A leucine exposed on a strand of the target, a C2 domain-containing protein, marked the site addressed by a 93-residue minibinder. Around it lay strands bearing both hydrophobic and charged side chains, and a loop containing tyrosines. All structures and binding effects described here were computed, and none was measured.

Target sequence: MHPQYSQQRMLEINVISAEDLRINGRPIKNNAIAHVRLNNDTEVASTRVDKNGGSYPLWNDKIDLKFPCNAKEIIVQVCCDNNLIGQTIIPAKDIIEDYIPSSYLHLLSYRLRDRQSRRNGIINLSIRVRDC

Starting binder sequence: DEEDVDEDGIEIEITLKGPNGPSVLILEFDKDDPEDLIERVLNSPIKIASLANVFDYDLKSESAEEVSEFYEKYRDEIIELLKKKIEEYLASQ

Backbone model:
Amino acid sequence: MHPQYSQQRMLEINVISAEDLRINGRPIKNNAIAHVRLNNDTEVASTRVDKNGGSYPLWNDKIDLKFPCNAKEIIVQVCCDNNLIGQTIIPAKDIIEDYIPSSYLHLLSYRLRDRQSRRNGIINLSIRVRDC
Amino acid sequence: DEEDVDEDGIEIEITLKGPNGPSVLILEFDKDDPEDLIERVLNSPIKIASLANVFDYDLKSESAEEVSEFYEKYRDEIIELLKKKIEEYLASQ
Repeated sequence: MHPQYSQQRMLEINVISAEDLRINGRPIKNNAIAHVRLNNDTEVASTRVDKNGGSYPLWNDKIDLKFPCNAKEIIVQVCCDNNLIGQTIIPAKDIIEDYIPSSYLHLLSYRLRDRQSRRNGIINLSIRVRDC
Repeated sequence: DEEDVDEDGIEIEITLKGPNGPSVLILEFDKDDPEDLIERVLNSPIKIASLANVFDYDLKSESAEEVSEFYEKYRDEIIELLKKKIEEYLASQ
């Protein structure tokens, strides 16, 4: 059986850190958390709450998600005390094209944007697609 | 011109394409001190690591040792790329 015909892929995400997170124009005090999901999937994986980094949280939390072949987007949302700070949408094509080696480690920085599409912080993460 | 939110600087978002997809690097640029930008990027392992794909370098992990190995090999090329991107941005103003 050829491994490339596997129907099951896993998404390994390290949610490393964020930068310059604000609420109402002011740096957040603490308690940043990140949530990761695929476009229409109800399954959400989350980091721990960062208690020490303030507006520059550091998690280094590894998250595994099932990555079905029809997934088009990875959604990362950053919150503080149940308030949305910002989100980013990562196109799946950035990490799963045929020319990309299996298990290649992608290190990416994305702009977070609030509900009005205004810039609010940066999310730093790594992504690896594994065939299981 | 995406400057209005970044108070003291001009934010430059650079999307670079390598053989294994995009690398996105977000730089805050102080037009009065562009050398500080380069220094801040070079002191940020995460920002350096995001460039590995541009140089077709296969990082095995996010560890400081892996990133340092990449940086030591490509230090001059990374600095030249950053200078070029700053120069391109300034010329487009």

In the starting model, that leucine, target L107, met binder A49 in helix 2 and L59 and E62 in the following loop. Binder strand 2 lay against target D94, Y110, R111 and I122. This design was the first baseline, the running best from which each trial was made.

Trial 1 introduced the loop substitutions D6S, E7D and S61A and scored far below the baseline. Binder D6 and E7 had made no lasting contact, and S61 had only grazed target L105. The variant could not be placed reliably on the target, a result these sparse contacts did not explain.

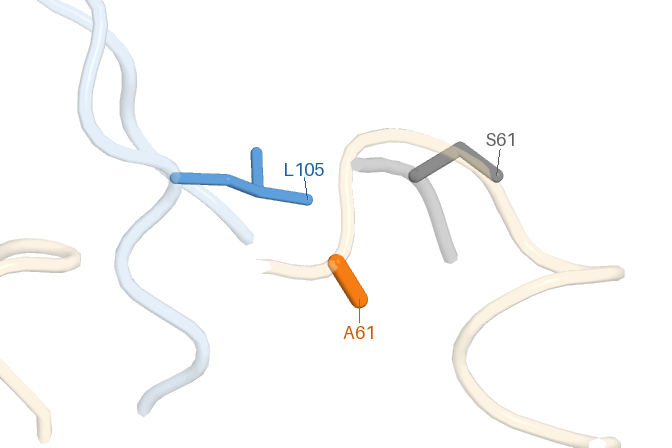
S61A near target L105, with the variant overlaid on the earlier pose (old side chain gray, new side chain orange, target residues blue). Throughout, dashed lines are the polar contacts of just the one model drawn; a bond that most other predictions lack is treated as absent in the text.

In trial 2, P19N, S50D, D58E and E62R lowered predicted affinity sharply. Of the replaced residues, only E62 had been well engaged, hydrogen bonding to target N14 and S126 and resting against L105 and L107. Arginine may have disrupted that arrangement, but no dependable complex was obtained to confirm it.

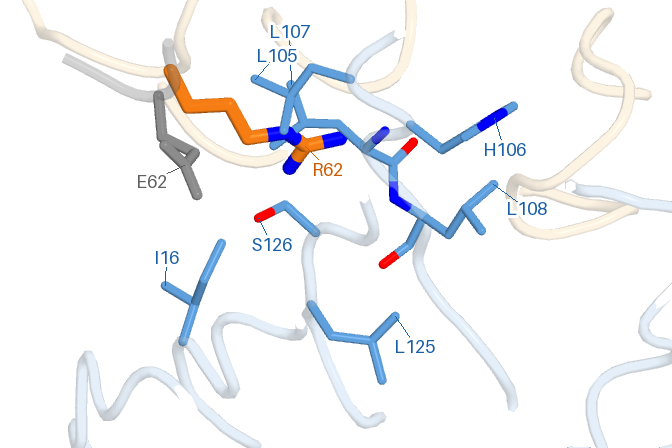
E62R overlaid on the earlier pose, with target L105, L107 and S126.

Trial 3 combined D4E, E7W, K47H and A49I and ranked far worse. In helix 2, binder K47 had formed a salt bridge with target E19 and a hydrogen bond with S109. The new binding mode was uncertain. A shorter, mostly neutral histidine would be expected to lose the salt bridge, and isoleucine may have crowded target L107 where alanine had fitted.

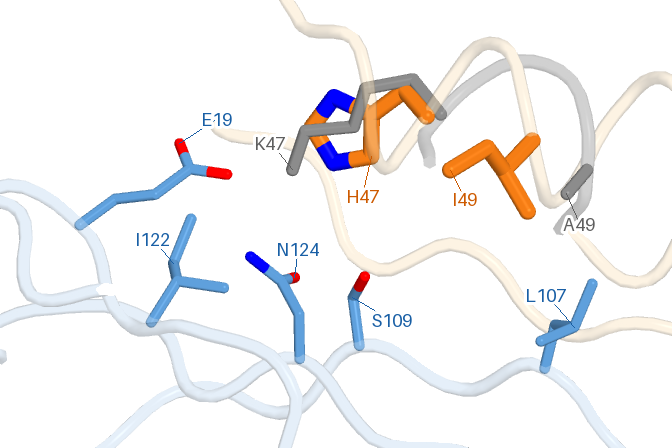
K47H and A49I with target E19, L107 and S109.

The substitutions of trial 4, E11K, K17R, P19L and K47R, were computed to be unfavorable. Binder E11, in strand 1, had paired with target R111 and R119, so lysine plausibly turned attraction into repulsion. K47R preserved the charge facing target E19, but its fit could not be judged because the complex was poorly defined.

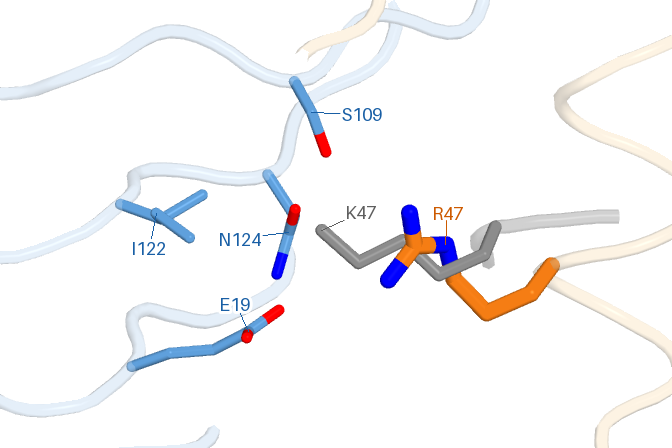
K47R overlaid on the earlier pose, with target E19, S109 and N124.

With I10G, P22K, E28Q and S50Q in trial 5, the modelled interface improved greatly. In strand 2, binder E28 had sat near the like charge of target D20, whereas neutral Q28 hydrogen bonded to D20 and R111 and leaned on I122. Binder K22 kept proline's contact with target D94 and added a hydrogen bond to the K93 backbone. In helix 2, S50 had scarcely reached target L107, while the longer Q50 lay against L107 and N124 and hydrogen bonded to N124 and the L108 backbone. Position 10 made no stable contact in either form.

The binder also shifted, gaining bonds from its I26 backbone to target S109 and from its N53 to the target backbone at L105 and L107. It lost the E11 salt bridges and the contact of its N20 with target Y104. Relieved repulsion and new hydrogen bonds probably outweighed these losses, although no substitution was isolated. All four were carried into the new baseline.

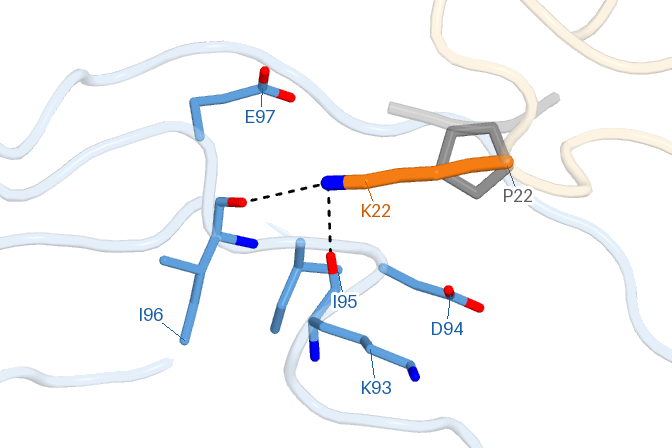
P22K with target K93, D94 and E97.

Trial 6 made E11L, V24A, L25Y and A49I, and predicted affinity fell steeply. In strand 2, A24 retained backbone pairing with target S109 but lacked valine's packing against L108, and Y25 made only glancing contacts. Despite its size, I49 engaged target L107 less than alanine had. Binder K47 and Q50 both lost hydrogen bonds to target N124, suggesting that helix 2 sat less well.

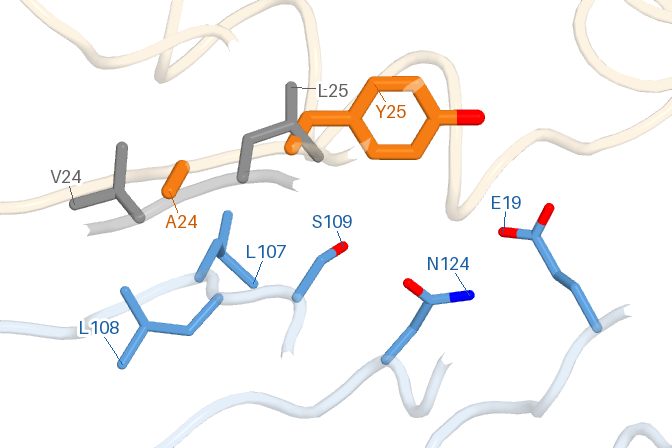
V24A and L25Y with target E19, L108 and S109.

In trial 7, K22V, Q28R, A49M and Q50L scored far below the baseline. No reliable complex emerged. Valine and leucine could not supply the side-chain hydrogen bonds of binder K22 and Q50, and R28 would have brought a positive charge close to target R111. Any of these might have contributed.

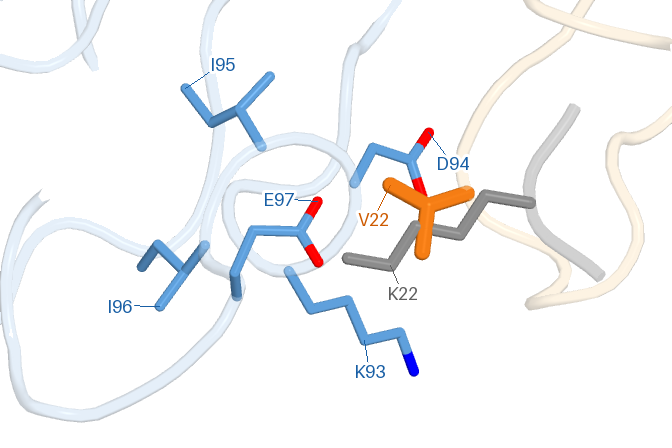
K22V overlaid on the earlier pose, with target K93 and D94.

Trial 8, comprising K22E, I26T, I46L and N53F, was computed to be strongly unfavorable. Binder residue 22 left target K93 and D94 for Y104 and H106, perhaps repelled by the aspartate, and T26 lost the packing against target Y110. In helix 2, F53 touched target L105 and L107 but could not hydrogen bond to their backbone as asparagine had. Binder L46 kept isoleucine's contacts with target I16 and N124.

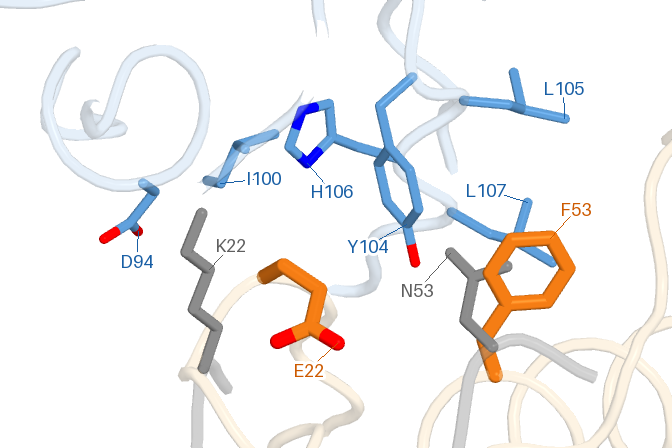
K22E and N53F with target D94, Y104, L105 and L107, the old binder overlaid on the new pose.

The modelled interface deteriorated markedly with K22R, I26N, I46L and E62N in trial 9. Binder R22 and L46 retained their predecessors' contacts. N26 bonded to target S109 but no longer packed against I122, and the shorter N62 lost the hydrogen bonds to target N14 and S126. As with threonine, a polar residue at position 26 may have suited the hydrophobic surface there poorly.

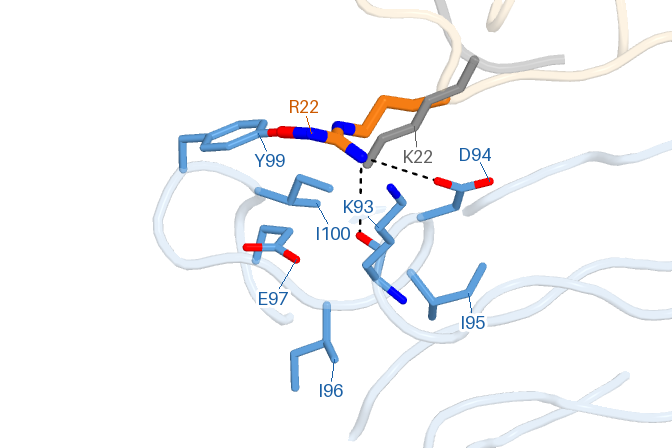
K22R with target K93, D94, Y99 and I100.

Trial 10 introduced I12Y, D56T and S61L and ranked far worse. All three original residues had been marginal to the interface. The binder loop gained contacts with target Y104 and a salt bridge to R128, but binder A49 lost target L107, and hydrogen bonds from binder N53 and K60 disappeared. This mixed exchange did not clearly account for so large a decline.

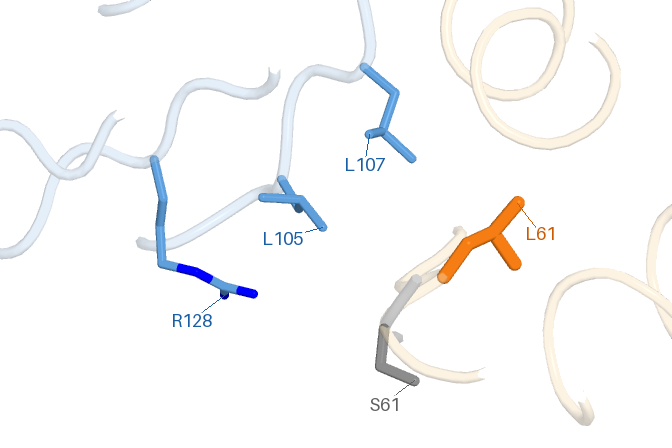
S61L with target L105, L107 and R128.

In trial 11, I46E, K47L, N53K and E62P caused a large fall in predicted affinity. Binder E46 gave up the packing against target I16, L47 the salt bridge to target E19, and K53 the bonds to the target backbone, while P62 made no lasting contact. The binder moved, and strand 2 lost its backbone bonds to target S109, suggesting that the helix and strand depended on each other for placement.

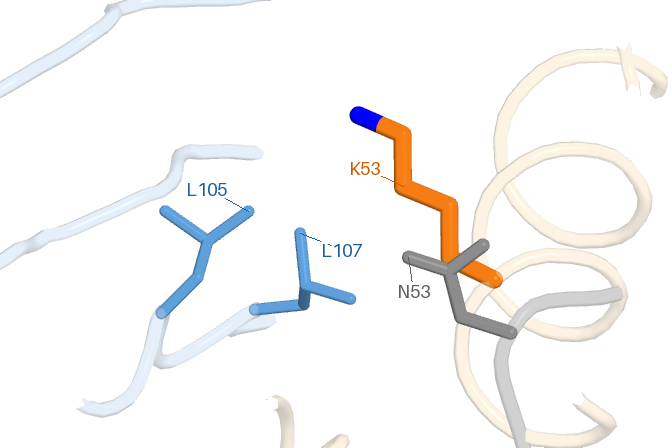
N53K with target L105 and L107, the old binder overlaid on the new pose.

Trial 12 made N20Y, I26V and D58N and scored above the baseline. Binder loop residue N20 had lacked a stable partner, whereas Y20 settled against target Y99, I100, P101 and Y104, a largely nonpolar patch suited to an aromatic ring. V26 preserved isoleucine's contacts, and N58 only brushed the target. Binder E11 regained its salt bridges, while E13 lost one to target R111 and binder N53 lost target Y104. The tyrosine was the likeliest contributor, though it was not tested alone. All three substitutions were retained.

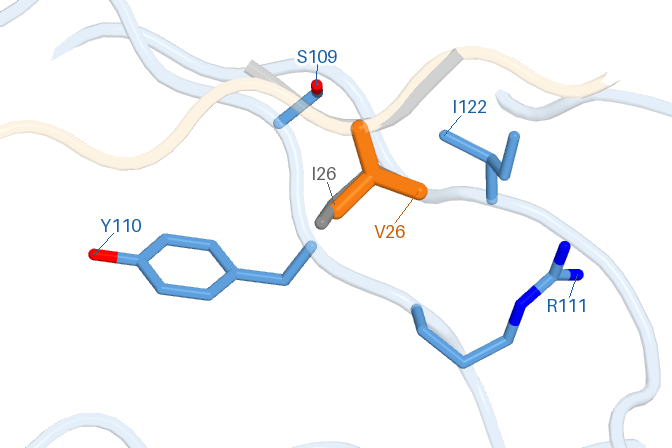
I26V with target S109, Y110, R111 and I122.

V54I, K60E, E62I and Y74L, in trial 13, were computed to be favorable. Binder E60 kept the backbone hydrogen bond to target R128 and added contact with S103, and its negative charge may have suited the nearby arginine. I62 exchanged hydrogen bonds to target N14 and S126 for nonpolar packing against L107. Positions 54 and 74, in helices 2 and 3, made no steady contact. The variant became the baseline.

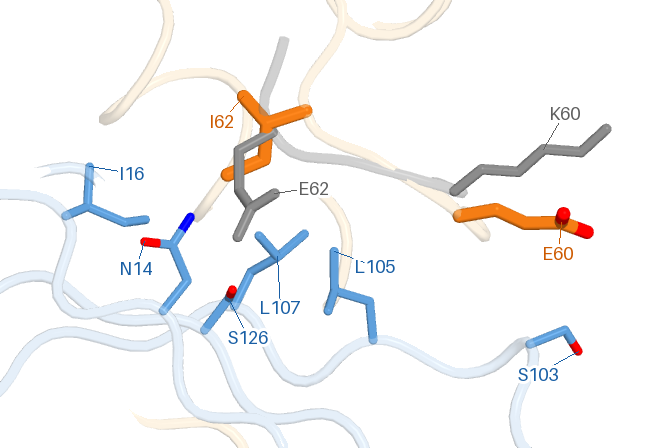
E62I and K60E with target N14, S103, L107 and S126.

Trial 14 combined Y20W, L25E, V26I and N53Q and ranked far worse. The binder's position could not be established. Isoleucine had been accommodated at position 26 earlier, making it a less likely cause. Tryptophan may have been too large for the tyrosine's patch, and glutamine too long to reproduce the bonds from binder N53 to the target backbone.

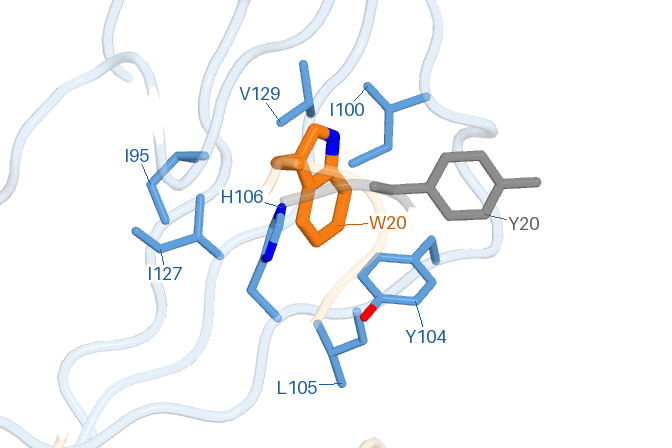
Y20W overlaid on the earlier pose, with target I95, I100 and Y104.

After D8E, G21D, L27F and K47Q in trial 15, the modelled interface deteriorated severely. Neutral Q47 lost the salt bridge to target E19 and the hydrogen bond to N124. Binder G21 had bonded through its backbone to target E97, but D21 made no stable contact, possibly because the two acids repelled each other. Binder E8 no longer touched target R119, and F27 found no partner.

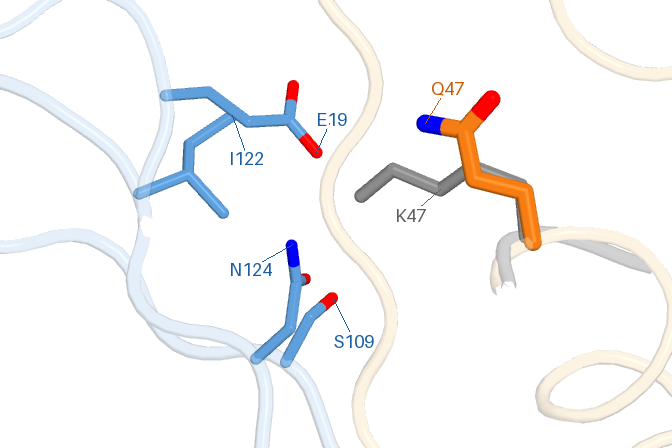
K47Q with target E19, S109 and N124.

Trial 16 introduced P19L, I46L, Q50L and E60Y and scored far below the baseline. Binder L46 still met target I16. L50 stayed against target L107 but lost glutamine's hydrogen bonds to L108 and N124. In the binder loop, Y60 disengaged, and L59 and I62 both came away from target L107. Lost polar anchoring and a loosened loop were both plausible causes.

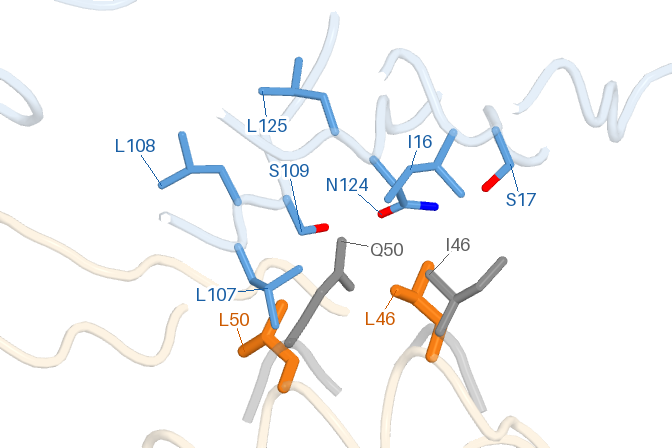
Q50L and I46L with target I16, L107, L108 and N124.

In trial 17, L27F, A49V, N53E and I62L were computed to be highly unfavorable. Unlike asparagine, charged glutamate has no side-chain hydrogen bond donor, and E53 lost the bonds to the target L105 and L107 backbone. Binder V49 gained packing against target L107, but binder L59 and L62 lost it, and Q50 released target N124. F27 remained peripheral.

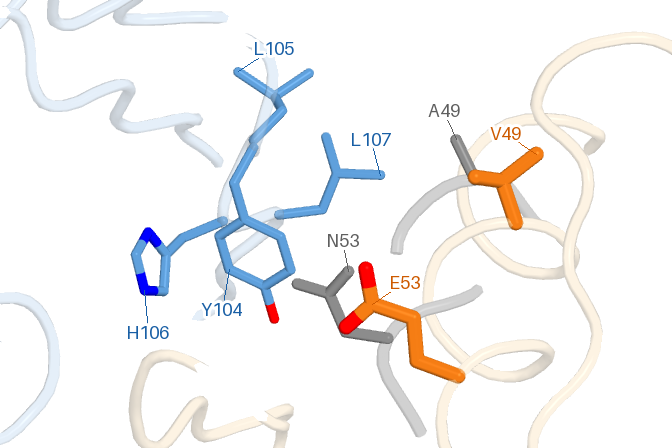
N53E and A49V with target Y104, L105 and L107.

Trial 18 made L27M, A52M and L59R, and predicted affinity dropped substantially. Neither methionine made appreciable contact. Binder R59 lost leucine's packing against target L107, as did the nearby I62, and binder I46 parted from target I16. A charged side chain probably covered the exposed leucine poorly.

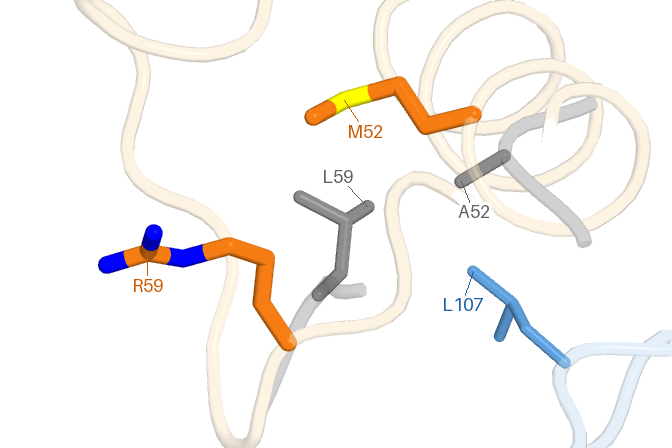
L59R and A52M with target L107.

With G9L, G21N, S23G and K47L, trial 19 ranked far worse. The backbones of binder G9 and G21 had hydrogen bonded to target R119 and E97, perhaps in conformations easier for glycine, and leucine could not replace lysine's pairing with target E19. These explanations remained tentative, since the variant had no well-defined placement.

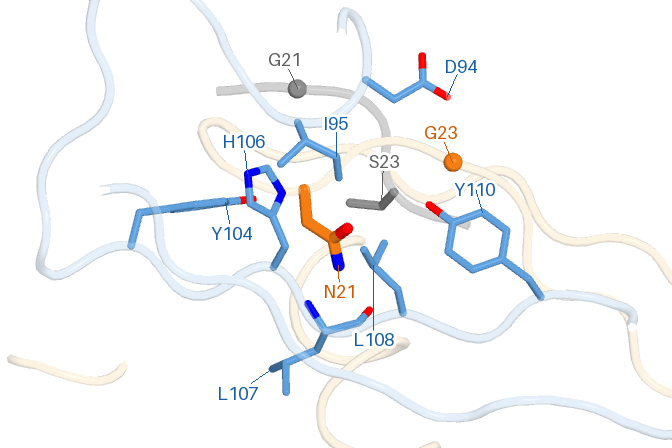
G21N and S23G overlaid on the earlier pose, with target D94, Y104 and L108.

The best design was that of trial 13, which ranked far better than the start and had a confidently predicted interface. It carried I10G, N20Y, P22K, I26V, E28Q, S50Q, V54I, D58N, K60E, E62I and Y74L.

Final binder sequence: DEEDVDEDGGEIEITLKGPYGKSVLVLQFDKDDPEDLIERVLNSPIKIAQLANIFDYNLESISAEEVSEFYEKLRDEIIELLKKKIEEYLASQ

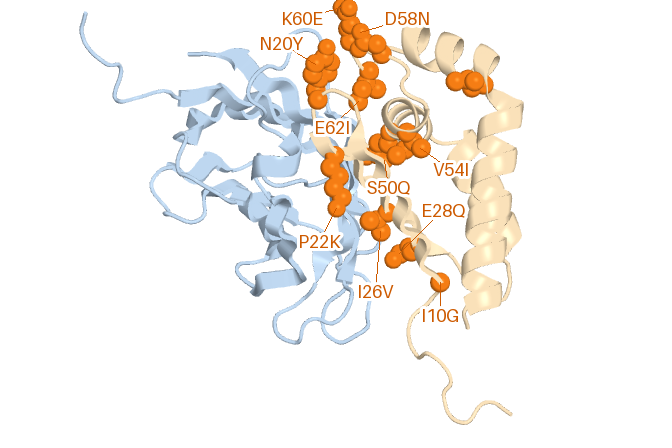
The final complex, with the target in pale blue, the binder in pale orange and side chains differing from the start as orange spheres.

The predictions favored a binder whose strand 2 bonded to target S109 through the backbone of V24 and V26, with aliphatic side chains over target Y110 and I122. Flanking these, they favored a tyrosine at binder position 20 for the target loop from Y99 to Y104, lysine at 22 beside target D94, and neutral glutamine at 28 between target D20 and R111. In helix 2, the preferred set was I46 against target I16, K47 opposite target E19, and the amides Q50 and N53 bonded to the target backbone. Binder L59 and I62 covered target L107, and binder E11 paired with target R111 and R119.

The predictions disfavored variants that placed like charges together, put polar residues at binder positions 26 or 59, enlarged A49 or G21, or replaced K47, Q50 or N53, even where the replacement was conservative. Because substitutions always came in groups, each of these positional preferences remained an inference.